# Reading an antibody interface with a mycobacterial recombinase

The binder, an antibody Fv, covers a patch of helices, strand and loops on a recombinase from Mycobacteroides. This surface mixes hydrophobic side chains with charged groups and exposed backbone. Every structure and outcome here is computed, and nothing comes from binding measurements.

Target: MTTVTYTRAAQSSSKEIAGQQALCRDLCQRRGWEIATEYVDNGYGAFAHRPAFEAMVKAIESGQIQRVVIDAAYRISRSLADMNVFLDLTETHGVEVAIAQQALNAR

Starting design: VH: DVKLQESGGGSVKLGGSLKLSCVVSGFTIEKYSMSWVRQTPEKRLELVAVIWDEEDLTYYPDNVKGRFTISRDNAENTLYLQMSSLKSEDTALYYCAREYQFQYYLDYWGQGTSVTVSS VL: DIQLTQSPASLAVSLGQRATISCRASQSFIEDGFFFFHWYQHKPGQPPKLLIKYVIKLASGVPARFSGSGSGTDFTLNIHPVEEEDTATYYCQHGHNGLMTFGGGTKLEIK

Backbone model:
């Protein structure tokens, strides 16, 4: 299964992106998921055009992705409507969404 | 078609034991987090046990911890709840249910099996 | 731990009118994933059925007369117009830290 991560910082911050990536990578390592691509939108707000997010959406639509890992749900959107559009897309394409702050660690 | 069917309920005396079963079809039980949820006579819904889709990681709320054990037989596509040291508070309709992965909702439920604990 | 308080405990509504069911969370979900808030319908003699997921999203096969809303600690299920088959107990539920908590339920009757 192809696993990807998505990270986003509204203001450009390598530290914030690295922190989000660390949480996503830690979950993937514990689950035995190999990360194929890390999508990064550094310096893009939730309502901005987000080039990495849009590239990820296109890859989902083309069947290239089976799992998306994010640290928190609001990286995708703080809007209920927009988040539901994304979740409809992932459900339609059979893509698992894993949220590192919500997932229990496997033993 | 996804289906879940509980069985094994019945009447049991205080301190007794009972084992519930849930046979599933339409999906592979090992690939999903599975839960037991009970409806009390007061119509409250309570999470009783969870078994996650990874290995044997399980969770129990404090009021059943140490008395109840959730398990599954992947070859038989069957979920179990072993209940022991039963109390009157355990009287309920017991459902098995499937969690939609990492989204924390239960997308399919069984019909339920009734457990009555009497003195 | 998060507690969900539903109100009212029971509700009688005339056919064709609006039913409004409230659920209040003991903690705000805004920053930690408010999306994991769901509603279930439980009719006598049937298994519980997922009705609304992610606060607002109708589950498959659920008619458009059902709707959900909410933010912060306050969430609402609306049914308009109410029909005879809507007689059921309705439960809110949220997921947090891999666990699930249910509200106390609201019994809806059609008068």
């Amino acid at each position: 299964m192809t696993t990807v991560t998505y990270t986003r910082a509204a203001q450009s911050s390598s530290k914030e992106i690295a922190g989000q990536q660390a949480l996503c990578r830690d979950l993937c390592q514990r689950r035995g998921w190999e990360i194929a691509t890390e999508y990064v939108d550094n310096g893009y707000g939730a309502f901005a055009h987000r080039p990495a997010f849009e590239a990820m959406v296109k890859a989902i639509e083309s069947g290239q992705i089976q799992r998306v890992v994010i640290d928190a749900a609001y990286r995708i959107s703080r809007s209920l409507a927009d988040m539901n559009v994304f979740l409809d897309l992932t459900e339609t394409h059979g893509v698992e969404v894993a949220i590192a702050q919500q997932a229990l660690n496997a033993r | 078609d996804v289906k879940l069917q509980e069985s094994g309920g019945g009447s049991v005396k205080l301190g007794g034991s009972l084992k519930l079963s849930c046979v599933v079809s339409g999906f592979t039980i090992e690939k999903y987090s599975m839960s037991w949820v009970r409806q009390t006579p007061e119509k409250r819904l309570e999470l009783v046990a969870v078994i996650w889709d990874e290995e044997d990681l399980t969770y129990y709320p404090d009021n059943v911890k140490g008395r109840f054990t959730i398990s599954r037989d992947n070859a038989e596509n069957t979920l179990y709840l072993q209940m022991s040291s039963l109390k009157s508070e355990d009287t309920a309709l017991y459902y098995c249910a499937r969690e939609y992965q990492f989204q924390y909702y239960l997308d399919y439920w069984g019909q339920g099996t009734s457990v009555t604990v009497s003195s | 731990d998060i507690q969900l308080t539903q109100s009212p405990a029971s509700l009688a509504v005339s056919l064709g009118q609006r039913a409004t069911i409230s659920c209040r969370a003991s903690q705000s979900f805004i920053e930690d994933g408010f999306f994991f808030f769901h509603w279930y319908q439980h009719k006598p003699g049937q298994p519980p059925k997922l009705l609304i997921k992610y606060v607002i999203k109708l589950a498959s096969g659920v008619p458009a007369r059902f709707s959900g809303s909410g933010s912060g600690t306050d969430f609402t299920l609306n049914i308009h117009p109410v029909e005879e088959e809507d007689t059921a107990t309705y439960y809110c539920q949220h997921g947090h830290n891999g666990l699930m908590t249910f509200g106390g339920g609201t019994k809806l009757e059609i008068k």

Numbering is sequential along each chain, and residues marked VH or VL belong to the binder. Each trial makes substitutions in the template, the best design so far, and is compared with it.

## Trial 1: VL F to D at position 34 and F to V at position 35

In CDR-L1, both rings rest on target L80, and VL F35 also meets target A73 and M83. What happens with an acid and a smaller hydrophobe?

Result: The variant scores far below the template and cannot be placed reliably. Stripping two rings from a greasy patch probably costs too much burial.

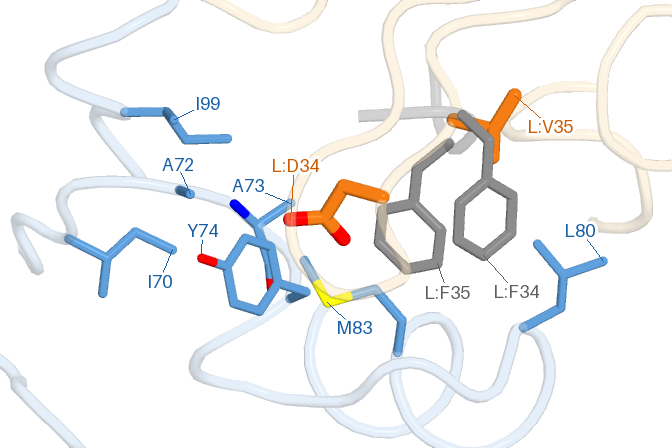
VL positions 34 and 35 (F to D, F to V) overlaid on the earlier pose near target L80 and M83, with old side chains gray, new ones orange and the target blue. Throughout, dashed lines are the polar contacts of just the one model drawn; the text follows the consensus of the predictions, so the two can differ.

## Trial 2: VH Y to N at position 105

This CDR-H3 tyrosine only grazes target E91. How does a small amide compare?

Result: The modelled interaction gets weaker, and the pose becomes uncertain. So faint a contact cannot explain this; the ring may support the binder's own structure.

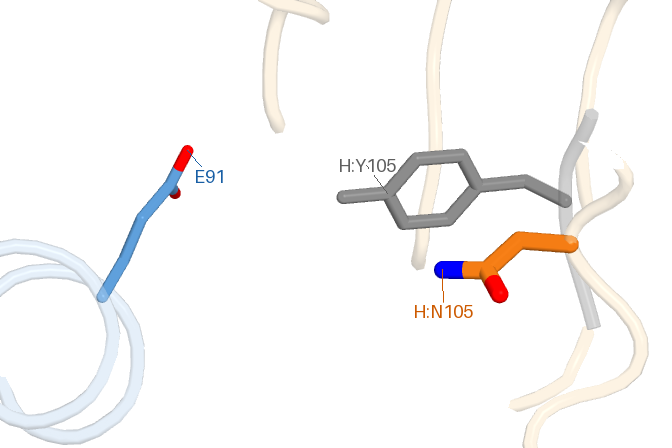
Y to N at VH position 105, beside target E91.

## Trial 3: VH Y to H at position 105; VL F to L at 36, Y to K at 54 and N to I at 97

VH Y105 skims target E91. Across the light-chain loops, VL F36 contacts target I99 and Q102, VL Y54 lies on target L87, and the VL N97 backbone hydrogen-bonds to target Q102. How does the combination fare?

Result: It is predicted to bind much more weakly, with no dependable pose. Lost aromatic packing is a plausible cause, but no single substitution can be blamed.

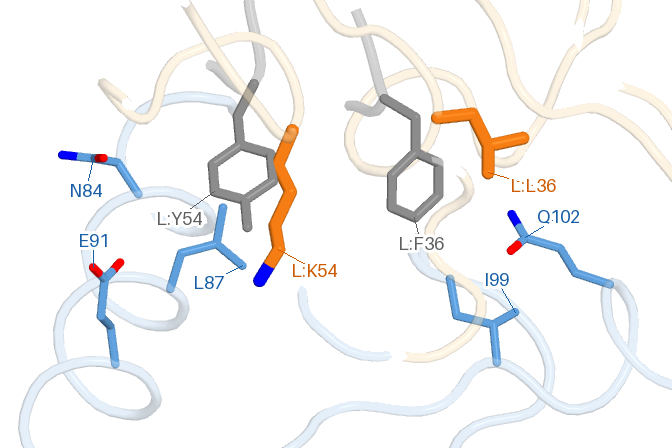
Y to K at VL position 54 and F to L at 36, near target L87, I99 and Q102.

## Trial 4: VH L to A at position 57; VL Y to K at position 54

VH L57, in CDR-H2, brushes target N105, A106 and R107, while VL Y54, in CDR-L2, covers target L87. What do alanine and lysine do here?

Result: The design scores far below the template, its placement unresolved. Lysine appears in trial 3 too, suggesting, without proof, that charge is a poor cover for target L87.

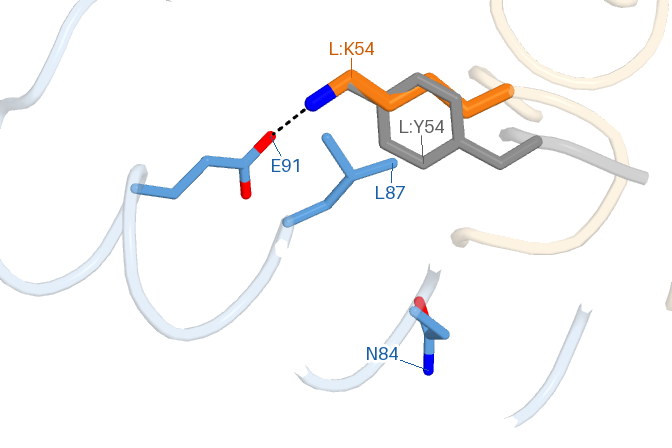
Y to K at VL position 54, near target N84, L87 and E91.

## Trial 5: VH L to N at position 57 and F to W at position 102

VH L57 is peripheral, whereas VH F102, in CDR-H3, sits against target R31, W33, A98 and A103. What follows from an amide and a larger ring?

Result: The modelled interaction gets stronger, and this becomes the template. VH W102 keeps those contacts, adds target L27, E96 and V97, and hydrogen-bonds to E96. VH N57 merely grazes target R107, so the indole is the likelier contributor, though it is not isolated.

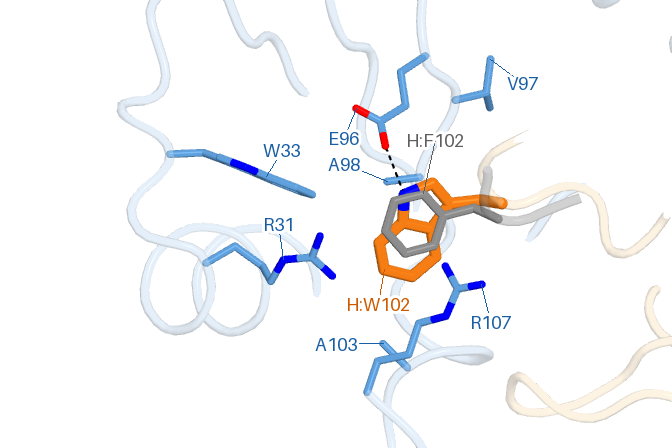
F to W at VH position 102, among target R31, W33, E96 and A98.

## Trial 6: VH W to Y at position 102

The tryptophan spans a pocket from target L27 to A103. How does tyrosine compare?

Result: It is predicted to bind more weakly. Tyrosine hydrogen-bonds to target R31 but packs only against A98, and the bond to E96 is gone. The pocket apparently prefers the broader indole.

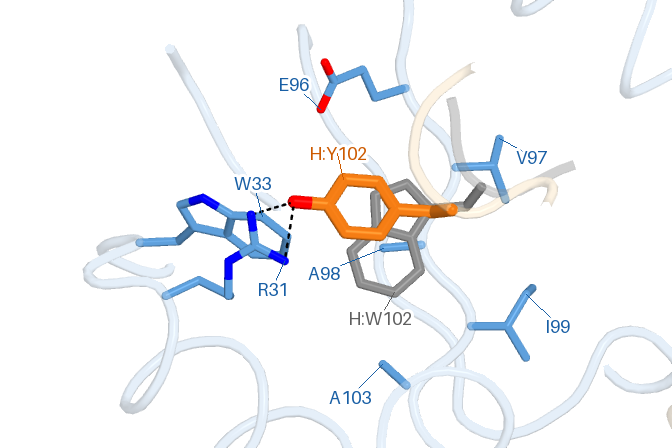
W to Y at VH position 102, near target R31, E96 and A98.

## Trial 7: VH D to Q at position 53; VL F to N at position 35

VH D53, in CDR-H2, forms a salt bridge with target R31 but lies near the like-charged E96. VL F35 now contacts target L80, M83 and L87. What do two neutral amides bring?

Result: The modelled interaction gets much weaker, and no trustworthy pose emerges. Losing the charge pair and the hydrophobic cover probably outweighs any relief from repulsion.

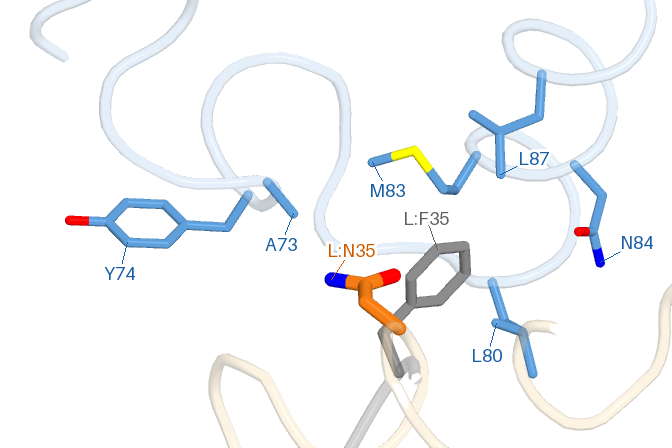
F to N at VL position 35, near target L80, M83 and L87.

## Trial 8: VH W to G at position 52 and Y to W at position 105

VH W52, in CDR-H2, leans on target A106, and VH Y105 hardly reaches target E91. What if one shrinks and the other grows?

Result: The variant scores below the template. Glycine makes no lasting contact, and VH W105 still only skims E91. VH Y59 picks up target A106, but VH E54 loses its salt bridge to target R31, perhaps because glycine loosens the loop.

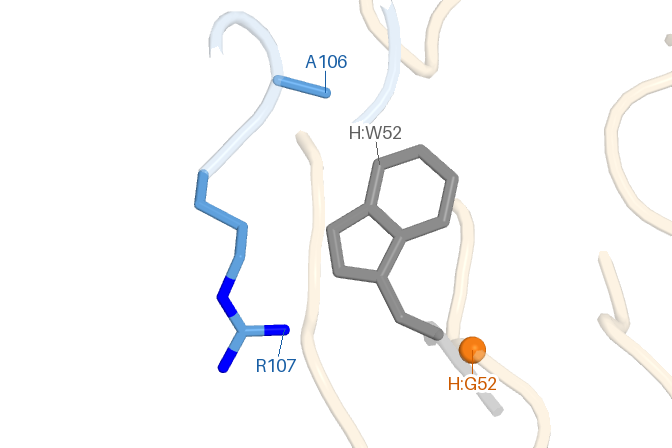
W to G at VH position 52, near target A106 and R107.

## Trial 9: VH W to T at position 52; VL H to W at position 96

VH W52 touches target A106, while VL H96, in CDR-L3, has no stable contact. How do threonine and tryptophan fare?

Result: The pair is predicted to bind more tightly and is carried forward. VH T52 and VH Y59 meet target L104, and VL W96 lies against target Q101 and Q102. Either substitution could be responsible, but position 52 evidently need not be large.

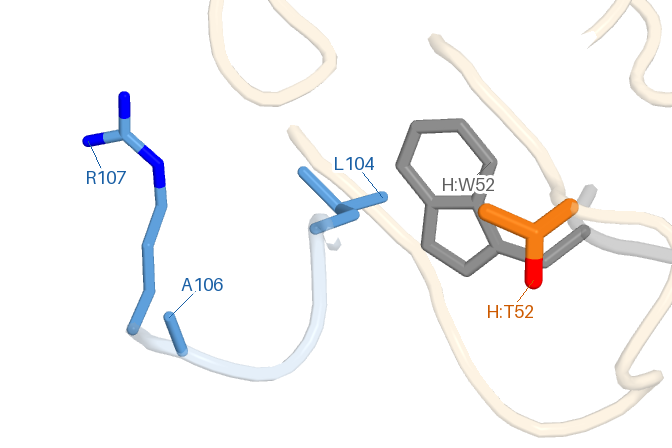
W to T at VH position 52, near target L104 and A106.

## Trial 10: VL N to Q at position 97

This CDR-L3 asparagine bonds to target Q102 through its backbone. What does one more methylene do?

Result: The variant scores above the template and replaces it. Glutamine keeps that bond, adds one to the target Q101 backbone, and packs against Q102 and A106. Its longer reach probably explains the gain.

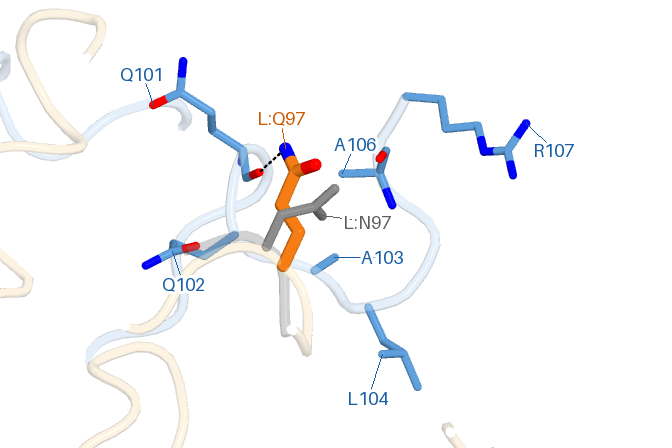
N to Q at VL position 97, near target Q101, Q102 and A106.

## Trial 11: VH N to I at position 57; VL F to Y at position 34

VH N57 brushes target L104, and VL F34 rests on target L80. What comes of a branched hydrophobe and an added hydroxyl?

Result: The modelled interaction is essentially unchanged, so the template stays. VH I57 contacts target L104 and A106, and VL Y34 trades L80 for a bond to the target R78 backbone. VH W102 loses its hold on target V97 and Q102, so gains and losses may cancel.

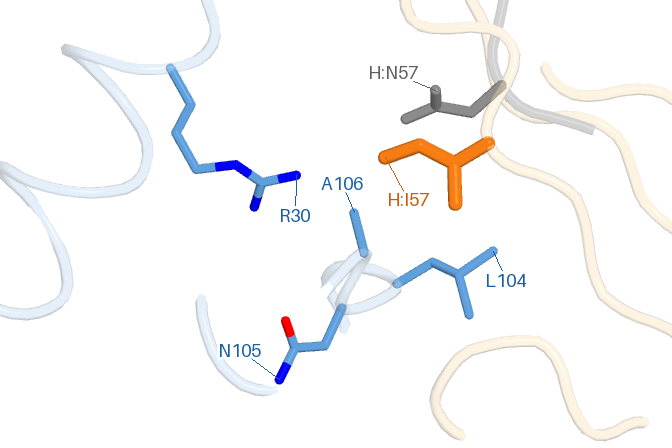
N to I at VH position 57, near target L104 and A106.

## Trial 12: VH T to H at position 58, Y to I at 59 and Y to L at 105; VL F to L at 35

In CDR-H2, VH T58 grazes target L104 and VH Y59 lies against it. VH Y105 skims target E91, and VL F35 meets target A73, R78 and L80. What is the net effect?

Result: The variant scores about level with the template, which is retained. The new VH residues make no lasting contacts, while VL L35 settles on target M83. A salt bridge from VH E54 to target R30 may help offset lost packing. Leucine seems tolerable at VL 35 and VH 105, at least in this combination.

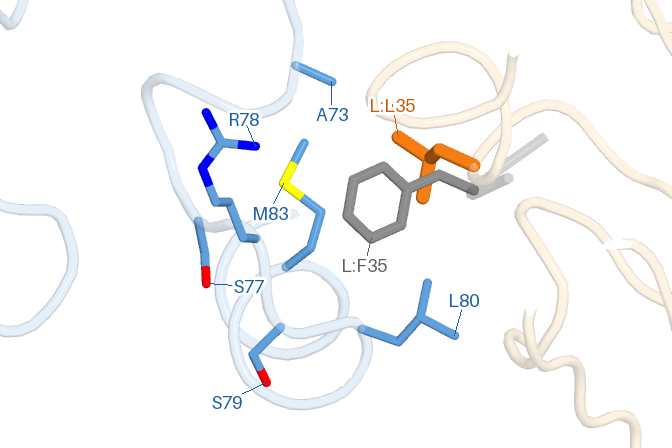
F to L at VL position 35, near target A73, L80 and M83.

## Trial 13: VL D to Y at position 32 and G to A at position 95

VL D32, in CDR-L1, sits against target A72, A73 and Y74, bonding to the backbone of the latter two. The backbone of VL G95, in CDR-L3, bonds to target Q102. How does added bulk fare?

Result: Predicted binding is weaker. VL Y32 contacts target Y74 and Q101 without those hydrogen bonds, and VL A95 only grazes Q102, which also loses its bond to VH W102. Crowding near Q102 is one possible cause.

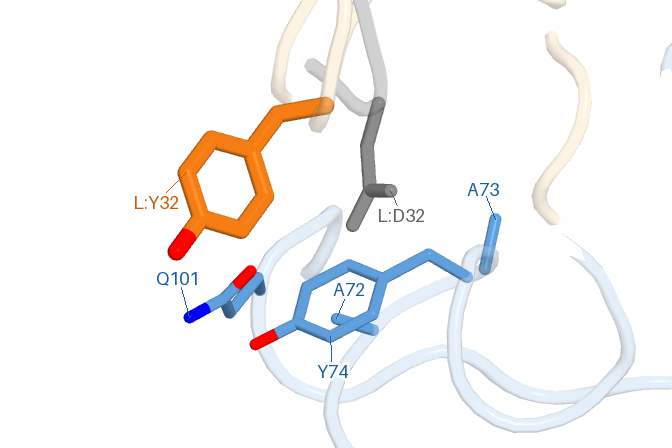
D to Y at VL position 32, near target A73, Y74 and Q101.

## Trial 14: VL F to V at position 36 and G to R at position 95

VL F36, in CDR-L1, covers target I99 and Q102, and VL G95 bonds to that same glutamine. What happens when bulk shifts between them?

Result: The design falls far below the template. VL R95 keeps the backbone bond, but valine scarcely reaches Q102, and VH W102 loses contacts with target L27 and Q102. The missing ring and the bulky arginine may both disturb the centre of the interface.

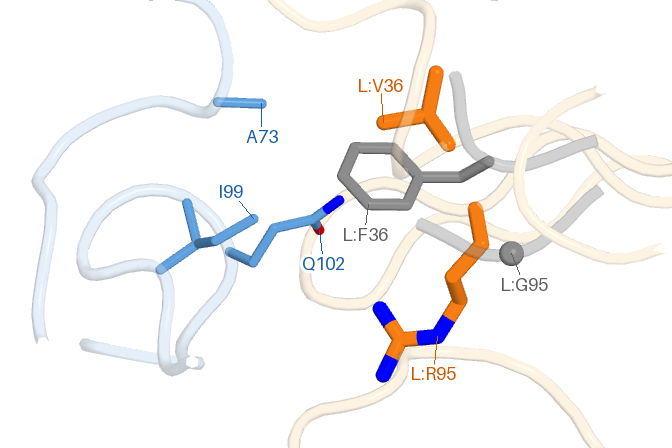
F to V at VL position 36 and G to R at 95, near target I99 and Q102.

## Trial 15: VH I to F at position 29, Y to K at 100 and Q to E at 101; VL D to L at 32

VH I29, in CDR-H1, has no stable contact. In CDR-H3, VH Y100 brushes target E91 and VH Q101 brushes target R31. VL D32 bonds to the backbone of target A73 and Y74. How does this set compare?

Result: The modelled interaction gets stronger, giving a new template. VH E101 forms a salt bridge with R31, despite sitting near target E96. VL L32 exchanges hydrogen bonds for packing on target Y74, R78 and M83, while VH F29 and K100 touch little or nothing. The charge pair and packing are plausible contributors, neither tested alone.

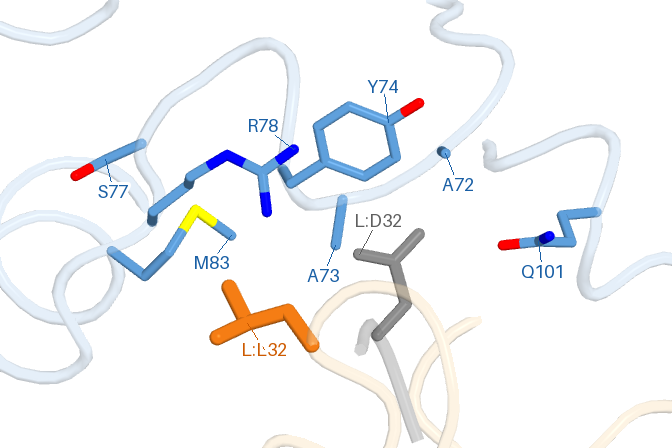
D to L at VL position 32, near target Y74, R78 and M83.

## Trial 16: VL V to A at position 55

This CDR-L2 valine touches target L80. What does removing two carbons do?

Result: The variant is predicted to bind more weakly. Alanine falls short of L80, and VL F35 loses that contact too, suggesting that valine helps hold the hydrophobic cluster together.

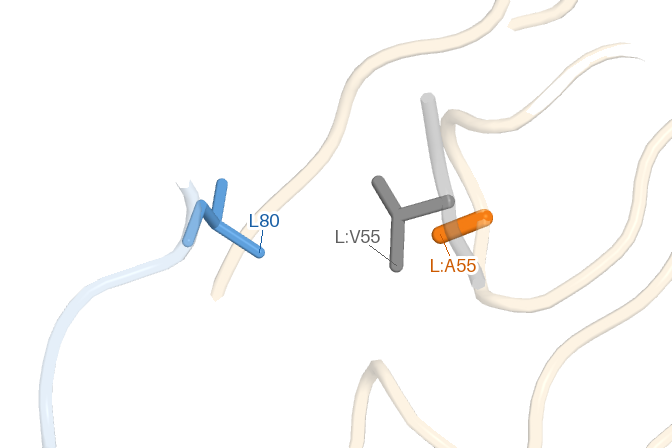
V to A at VL position 55, beside target L80.

## The overall best design

The trial 15 design, carrying the substitutions from trials 5, 9, 10 and 15, scores far above the start and has a confidently predicted interface.

Final design: VH: DVKLQESGGGSVKLGGSLKLSCVVSGFTFEKYSMSWVRQTPEKRLELVAVITDEEDNTYYPDNVKGRFTISRDNAENTLYLQMSSLKSEDTALYYCAREKEWQYYLDYWGQGTSVTVSS VL: DIQLTQSPASLAVSLGQRATISCRASQSFIELGFFFFHWYQHKPGQPPKLLIKYVIKLASGVPARFSGSGSGTDFTLNIHPVEEEDTATYYCQHGWQGLMTFGGGTKLEIK

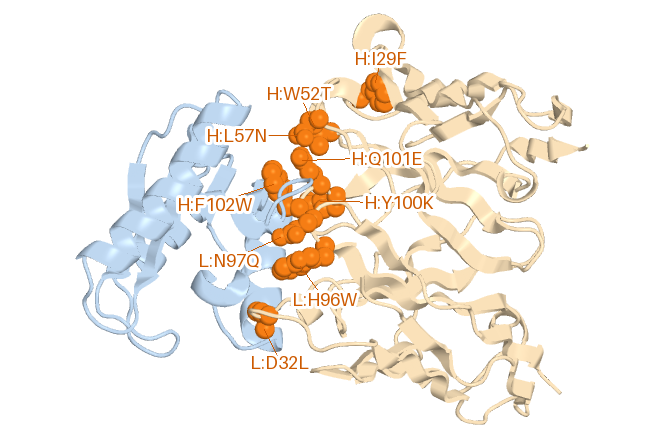
The whole final complex, target pale blue and binder pale orange, with side chains that differ from the start as orange spheres.

## What this target wants

The predictions favor hydrophobic cover over target L80, M83 and L87, supplied by VL L32, F34, F35, Y54, V55 and I56. They favor tryptophan at VH 102, beside target L27 and E96 to I99. Around target Q101 and Q102, they favor glutamine at VL 97, in company with rings at VL 36, VL 96 and VH 104 and glycine at VL 95.

Complementary charges complete the modelled interface: VH D53, E54 and E101 face target R31, while VL K53 and K57 pair with target E91 and D88.

The predictions argue against shrinking VL V55, or placing tyrosine at VH 102 or asparagine at VH 105. Less certainly, since these substitutions come in groups, they discourage polar or charged replacements over the hydrophobic patch, smaller residues at VL 36, any side chain at VL 95, and glycine at VH 52.